The site on the HTH-type transcriptional regulator YodB posed a problem of mixed chemistry. Its largely helical surface carried arginines and a lysine among aromatic, aliphatic and acidic side chains, and covering charged groups costs them their contact with water. The binder was an antibody Fv. All structures here were computed, and every outcome reflects a prediction about the interface rather than a measured affinity.

Target sequence: MDSIHDDTCPRFEDTLELVGRRWTGSVLQAAGRGARRFGEYRAMIDGISDRLLSQRLKELEAAGLIERTVIPSTPVQIRYQLAPDGRALVDALVPLAQWSMRRSST

Starting design: VH: QVQLVQSGAEVKKPGASVKVSCKASGYNIGDHGLNWMRQAPGQGLEWMGWIDPFVDLATYADKFQGRVTFTLDTSISTAYMELSRLRSDDTAVYYCARDDVLAGGPIIAKWGQGTLVTVSS VL: DVVMTQSPLSLPVTLGQPASISCRSSQSLVDRYGTTLLHWYLQKPGQSPQLLIYLASNLDWGVPDRFSGSGSGTDFTLKISRVEAEDVGVYYCMQSLKSPDTFGQGTKLEIK

Here is the predicted structure of the unmutated complex.
Amino acid sequence: MDSIHDDTCPRFEDTLELVGRRWTGSVLQAAGRGARRFGEYRAMIDGISDRLLSQRLKELEAAGLIERTVIPSTPVQIRYQLAPDGRALVDALVPLAQWSMRRSST
Amino acid sequence: QVQLVQSGAEVKKPGASVKVSCKASGYNIGDHGLNWMRQAPGQGLEWMGWIDPFVDLATYADKFQGRVTFTLDTSISTAYMELSRLRSDDTAVYYCARDDVLAGGPIIAKWGQGTLVTVSS
Amino acid sequence: DVVMTQSPLSLPVTLGQPASISCRSSQSLVDRYGTTLLHWYLQKPGQSPQLLIYLASNLDWGVPDRFSGSGSGTDFTLKISRVEAEDVGVYYCMQSLKSPDTFGQGTKLEIK
């Protein structure tokens, strides 16, 4: 059983702050379900604004969790895919999501 | 320190086009979305749309769809709004304004000084 | 489009007295996380609008604490506890939950 040590607290707290931002979980979930283009994310995330979606993608790219790829075609295409660390994070959040669902049913 | 400096007032005839510039300083213009609003004389504010270079997207309010184009040149830190097929009721002060990231997401916070566009025959 | 309705449209106030401005939206401005996307702006005479209050109740940096915002759902209020001469201008509420962003008609505050 892994434990959270004092020497890892700042990194863990940074992660909790990032994933705890409103809409961040929804964006990560959409990426995990195969969203690539901005319009695909928007279609999968009911109620998110374009401005908020753009900001969350910027934050996730800066954190190395989503890769932004510019495809030099005509017209130019931009894709946002889970990076390896992003995939690992999405997988790590499954038990947390399950724990959360169990709490709300009681 | 963040500044948005807009181009000067313009007088146009009906049917012409106008291109308003918005030069950013104190930040990287590519890092934030930019909104465009207008205000007719003695009237309230109207949102025209938004552009964000990060996602390569420009969104226009339906009222302006087909007549307005937003562009951005990051090399000179300048955004542009072009409104075509001008009518007398397009007479207004036009504003650019930057999205800031505050609690809960992007909020229209810093505005340019405004550009008066007068459409008259 | 979300319709934003302000009242009153004209608000003459005596210096030092309180002022209250109402804003009503045609639909709820609360997103699924409980965030209220309602903001207040002041346009002083001859100036561009400036942000006063964001997300219904948060004062922007540098805004005096005599200003406050409250409300949720569809009914919102901006209050000034003691009006000062520098508070003169037109106050707008604005929603950013649904595209297009929409503003109220404005409330012109004047010193009488």

Binder residues carry H: for the heavy chain or L: for the light chain, and target residues have no prefix. Numbering is sequential along each chain.

## Trial 1: L:D31I

For the L:D31I variant, predicted binding to the target deteriorated relative to the starting design. In CDR-L1, the aspartate had both rested against W23 and hydrogen-bonded to it. Isoleucine kept only the packing, which suggested that nonpolar contact could not replace the carboxylate. The starting design was retained.

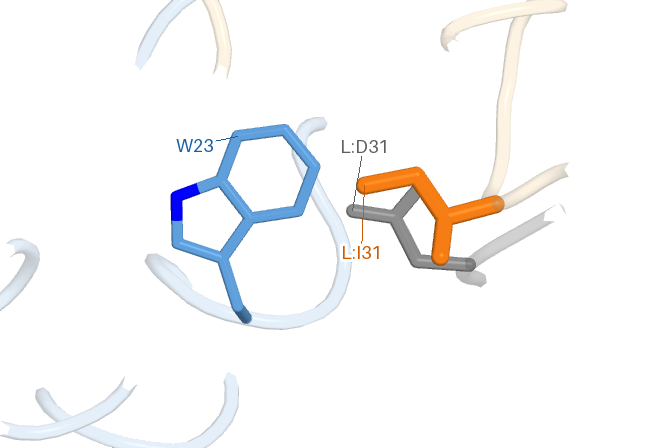
L:D31I beside target W23, with the old binder laid onto the new pose, the old side chain in gray, the new one in orange and the target in blue. These views use one predicted model apiece and draw its polar contacts as dashes; the discussion ignores those that don't recur across predictions.

## Trial 2: H:G104L

For modelled binding, H:G104L was inconsequential, and it was not kept. The CDR-H3 glycine had made no consistent contact with the target. Leucine only grazed L52 and R56, apparently burying too little surface to matter.

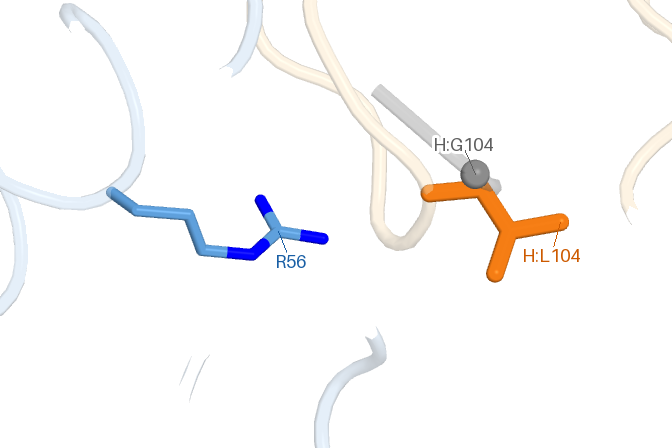
H:G104L with target R56.

## Trial 3: H:D52R

Predicted affinity after H:D52R was sharply reduced. This CDR-H2 aspartate had formed a hydrogen bond to S54 and a salt bridge with K58, whereas the variant could not be placed reliably on the target. A long, positive side chain beside K58 probably brought both repulsion and crowding.

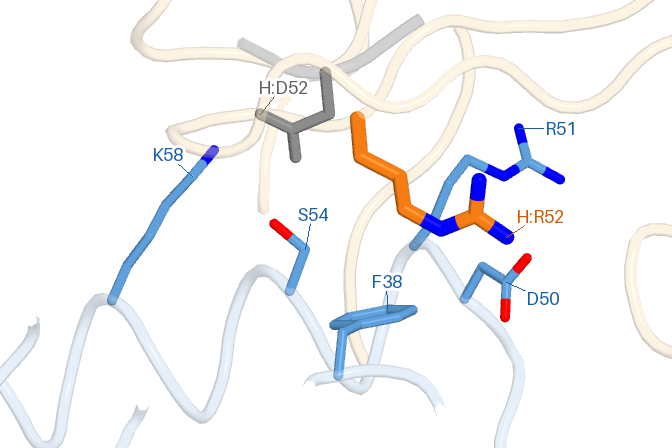
H:D52R laid onto the earlier design's pose, with target F38, D50, R51, S54 and K58.

## Trial 4: L:R32W

The binder with L:R32W was expected to bind far less avidly than the best design so far. The CDR-L1 arginine had lain against W23 and hydrogen-bonded to S26. With tryptophan, no dependable binding mode emerged, perhaps because its rigid rings could not fit where a flexible chain had.

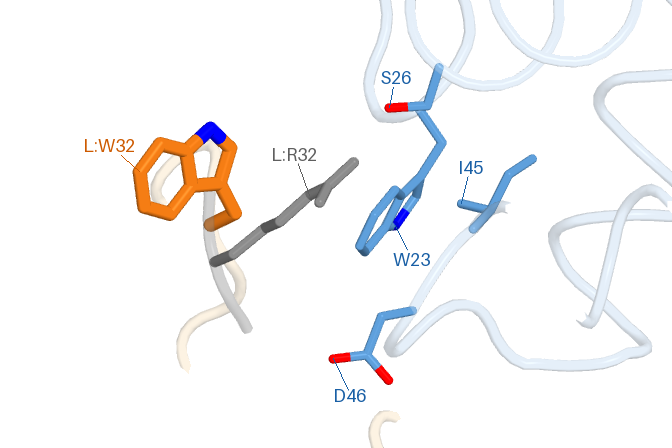
L:R32W among target W23, S26, I45 and D46.

## Trial 5: H:D99S

For the H:D99S variant, computed binding deteriorated severely. The CDR-H3 aspartate had packed against R51 and formed a salt bridge with it, and the serine variant's position on the target was uncertain. Serine is short and neutral, so it likely left the charge of R51 less well compensated.

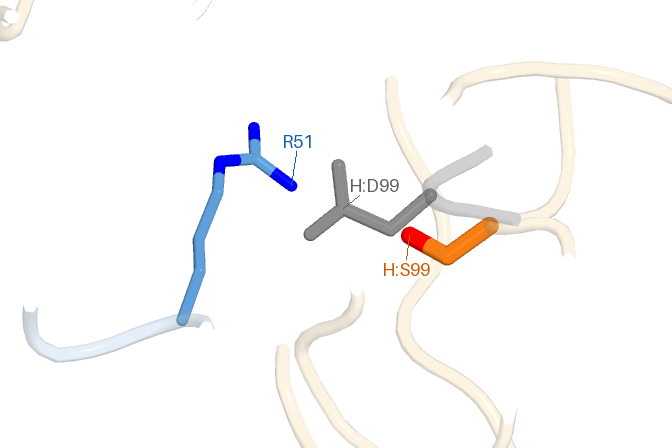
H:D99S with target R51.

## Trial 6: H:W50Q

For predicted binding, H:W50Q was very harmful. The CDR-H2 tryptophan had packed against the target's D50 and R51, and glutamine gave no convincing complex. An indole offers a broad, flat face that suits arginine, and a smaller, flexible amide presumably could not supply that support.

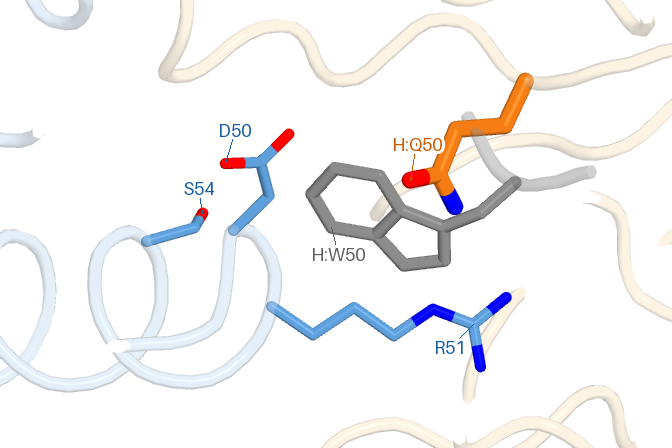
H:W50Q with target D50, R51 and S54.

## Trial 7: L:S96H

Modelled affinity after L:S96H was essentially unchanged. The CDR-L3 serine had only brushed R51, while histidine packed against it and made a hydrogen bond. Elsewhere, H:L57 lost its packing against F38. The gain and loss may have cancelled, and serine was retained.

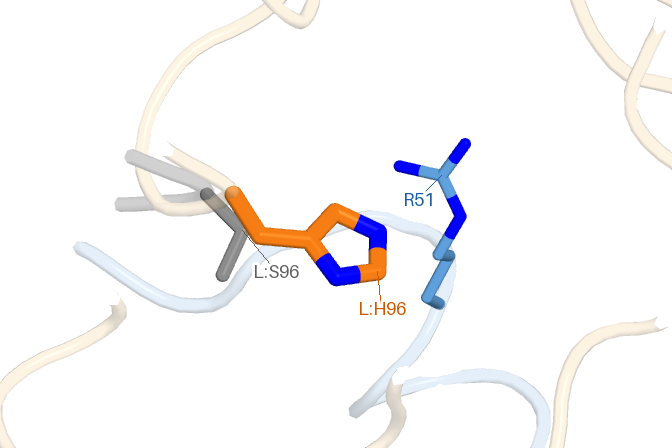
L:S96H beside target R51.

## Trial 8: H:I108L

The binder with H:I108L was expected to bind about as avidly as the best design so far. The CDR-H3 isoleucine had been in marginal contact with R51, and leucine made no lasting contact at all. That touch seemed to contribute little, and the mutation was not carried forward.

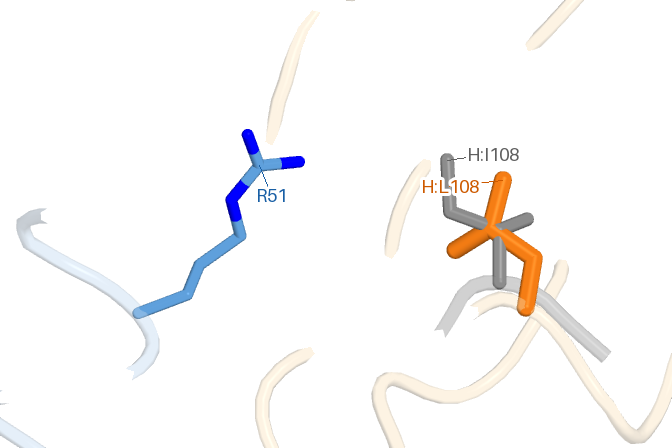
H:I108L with target R51.

## Trial 9: H:D31H

For the H:D31H variant, predicted binding deteriorated greatly. This CDR-H1 residue had hydrogen-bonded to K58 through its backbone, and the variant had no trustworthy placement. Histidine has the same backbone, so that contact alone did not explain the result. Losing a negative charge near K58 may have mattered.

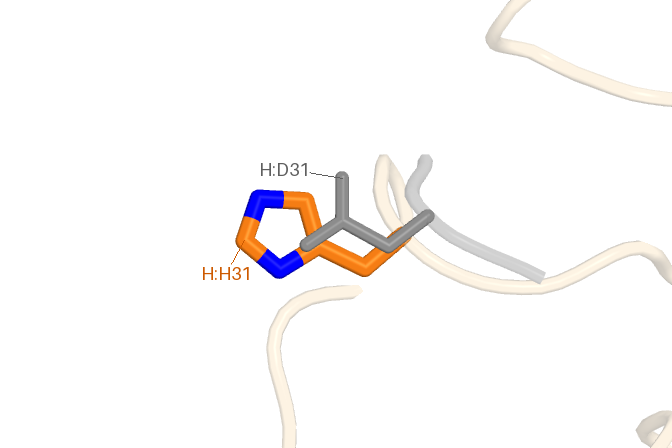
H:D31H, with no target residue close enough to be drawn.

## Trial 10: H:D52Y

For computed binding, H:D52Y was highly damaging. The mutation removed the carboxylate that had engaged S54 and K58, and no well-defined complex resulted. Tyrosine can form hydrogen bonds, but it lacks the charge and, like arginine, was probably too large for this position.

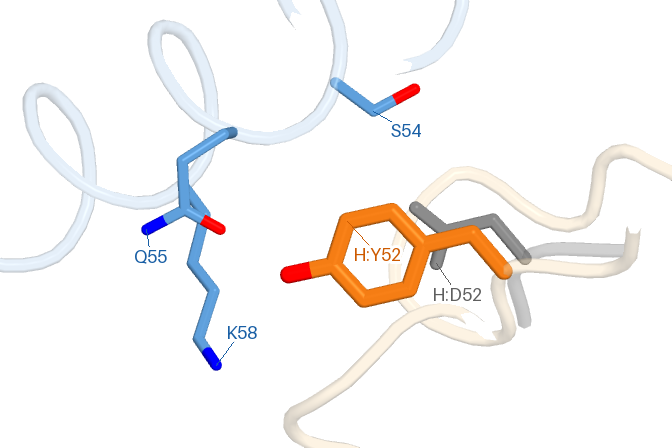
H:D52Y with target S54, Q55 and K58.

## Trial 11: H:F54Y

Predicted affinity after H:F54Y was improved. The CDR-H2 phenylalanine had nestled among the target's L57, K58, E61, R68 and Y80, with its own backbone hydrogen-bonded to R68 and Y80. Tyrosine preserved most of this, exchanged packing against E61 for a hydrogen bond, and added hydrogen bonds to the target backbone at L57 and K58. Its hydroxyl appeared to satisfy polar groups around a site that already suited a ring. This variant became the best design so far.

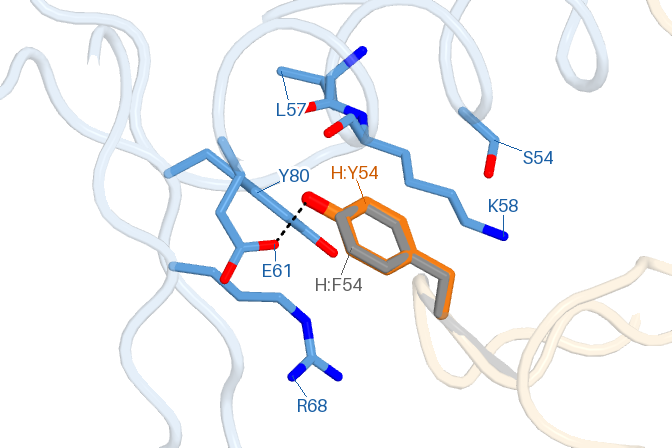
H:F54Y among target S54, L57, K58, E61, R68 and Y80.

## Trial 12: H:D99N

The binder with H:D99N was expected to bind much less avidly than the best design so far. Aspartate had supplied a salt bridge to R51, and with asparagine the bound arrangement was unresolved. Asparagine is nearly the same size but neutral. Together with the serine result, this pointed to charge as the requirement.

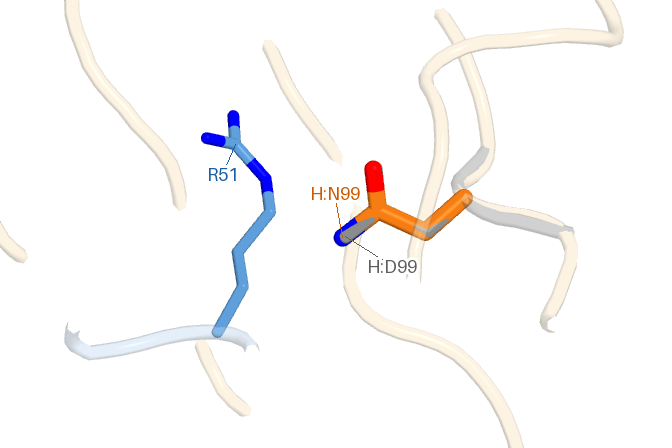
H:D99N laid onto the earlier design's pose, with target R51.

## Trial 13: L:D101Q

For the L:D101Q variant, modelled binding fell steeply. The CDR-L3 aspartate had also formed a salt bridge with R51, whereas glutamine merely lay against it. A new hydrogen bond from the H:G104 backbone to R56 did not make up the difference. R51 seemed to need acidic partners from both chains.

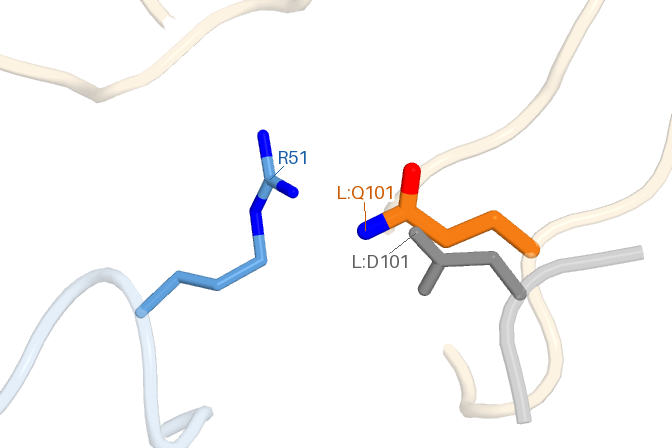
L:D101Q beside target R51.

## Trial 14: H:D52S

For predicted binding, H:D52S was harmful. In the best design so far, the aspartate hydrogen-bonded to S54, which serine scarcely reached. The variant fell behind even though H:D31 gained a salt bridge with K58 and H:Y54 gained packing against E61. Serine may have avoided the crowding of arginine and tyrosine while lacking the reach and charge of aspartate.

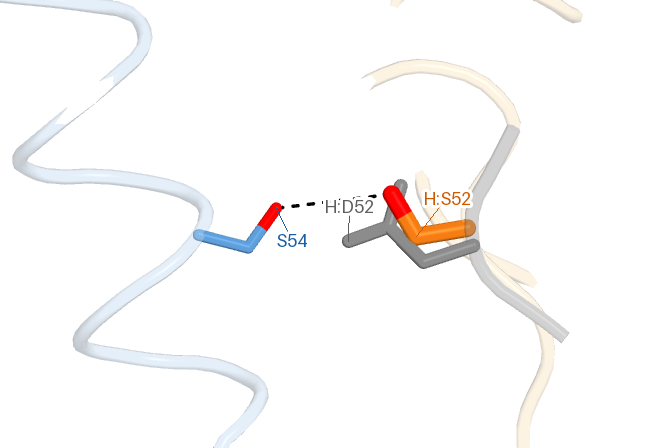
H:D52S with target S54.

## Trial 15: L:D31N

Computed affinity after L:D31N was greatly reduced. The aspartate had packed against W23, and the asparagine variant could not be positioned with confidence. That packing did not explain so large an effect from a similar shape. Both asparagine and isoleucine removed a negative charge, which may have been useful near R22.

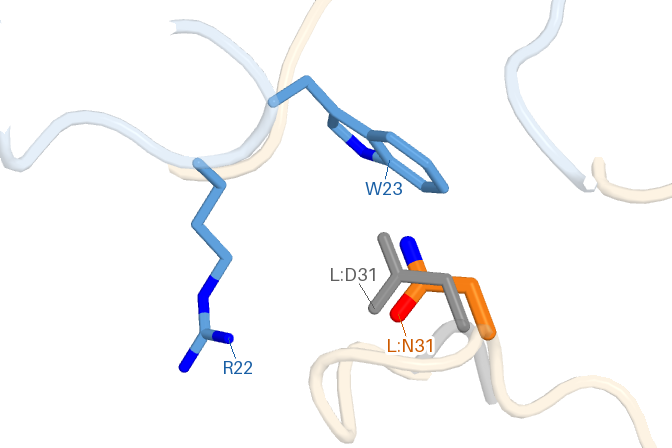
L:D31N with target R22 and W23.

## Trial 16: L:R32L

The binder with L:R32L was expected to bind roughly as avidly as the best design so far, and the mutation was not adopted. Leucine maintained the packing against W23 but gave up the hydrogen bond to S26. The charge and hydrogen bond therefore looked dispensable, making shape the likelier problem with tryptophan.

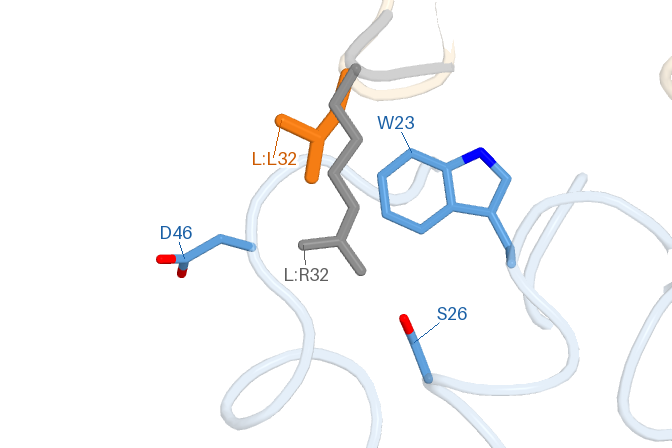
L:R32L with target W23, S26 and D46.

## Trial 17: H:P53L

For the H:P53L variant, predicted binding improved, and the mutation was carried forward alongside H:F54Y. Proline and leucine each made only glancing contact with R68, so the contacts did not account for the gain. Replacing the constrained proline may have let CDR-H2 settle better around H:D52 and H:Y54.

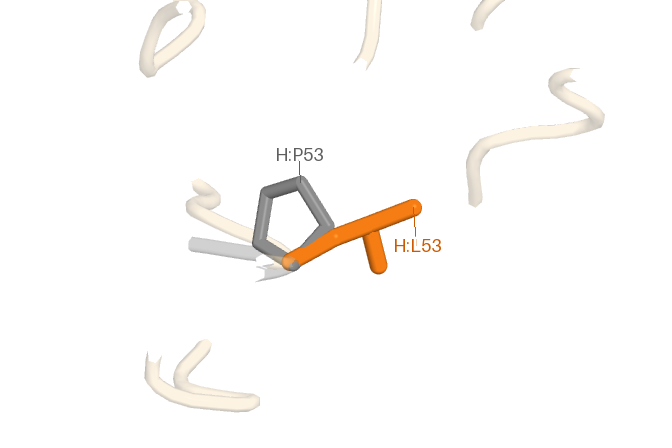
H:P53L, with no target residue near enough to be drawn.

## Trial 18: L:S96D

For modelled binding, L:S96D was beneficial, and it was kept. Like serine, aspartate only skimmed R51. Elsewhere, the H:G104 backbone gained a hydrogen bond to R56 and H:P106 gained packing against L52 and Q55, while the L:Y33 backbone lost its hydrogen bond to R22. Extra negative charge near R51, which histidine had not provided, may have helped, as may the closer fit of CDR-H3.

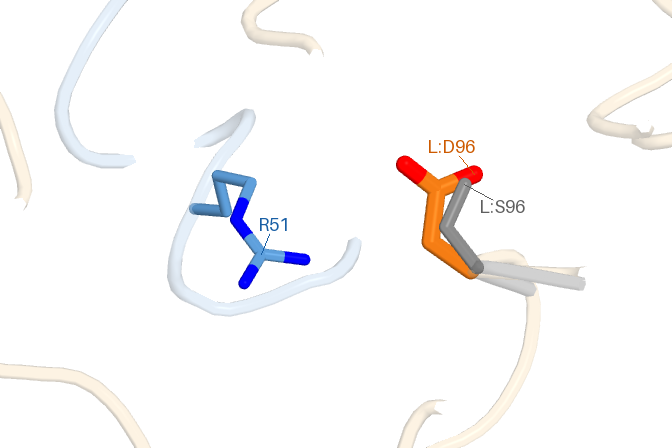
L:S96D with target R51.

## The resulting design and what the predictions favored

The best design overall combined H:F54Y, H:P53L and L:S96D. It was predicted to bind far better than the starting design, and its interface was modelled with confidence.

Final design: VH: QVQLVQSGAEVKKPGASVKVSCKASGYNIGDHGLNWMRQAPGQGLEWMGWIDLYVDLATYADKFQGRVTFTLDTSISTAYMELSRLRSDDTAVYYCARDDVLAGGPIIAKWGQGTLVTVSS VL: DVVMTQSPLSLPVTLGQPASISCRSSQSLVDRYGTTLLHWYLQKPGQSPQLLIYLASNLDWGVPDRFSGSGSGTDFTLKISRVEAEDVGVYYCMQDLKSPDTFGQGTKLEIK

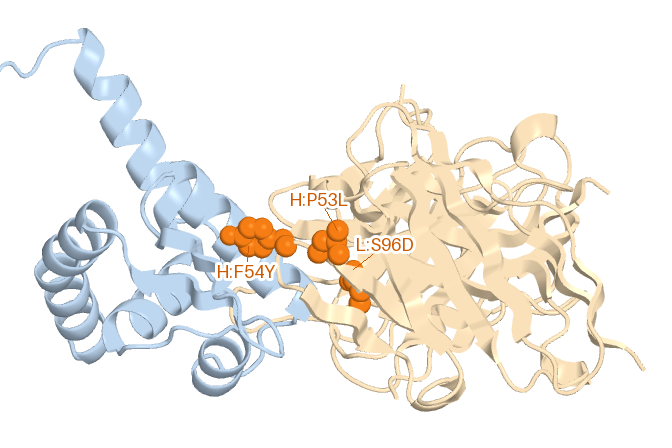
The whole final complex, with the target in pale blue, the binder in pale orange and the side chains that differ from the start as orange spheres.

The predictions favored an acidic and aromatic surround for the target's R51: aspartates at H:99 and L:101 for salt bridges, another nearby at L:96, and tryptophan at H:50 for packing. In CDR-H2 they also favored aspartate at H:52 to reach S54, leucine over proline at H:53, and tyrosine at H:54 to combine ring packing with hydrogen bonds to E61 and the target backbone. Aspartate was preferred at H:31 near K58 and at L:31 beside W23, while either arginine or leucine served at L:32.

The changes to avoid were neutralizing the interface aspartates, even with similar amides, placing large side chains at H:52 or tryptophan at L:32, and trading the H:W50 ring for a smaller polar group. Extra contact alone, as with leucine at H:104 or histidine at L:96, brought no predicted benefit.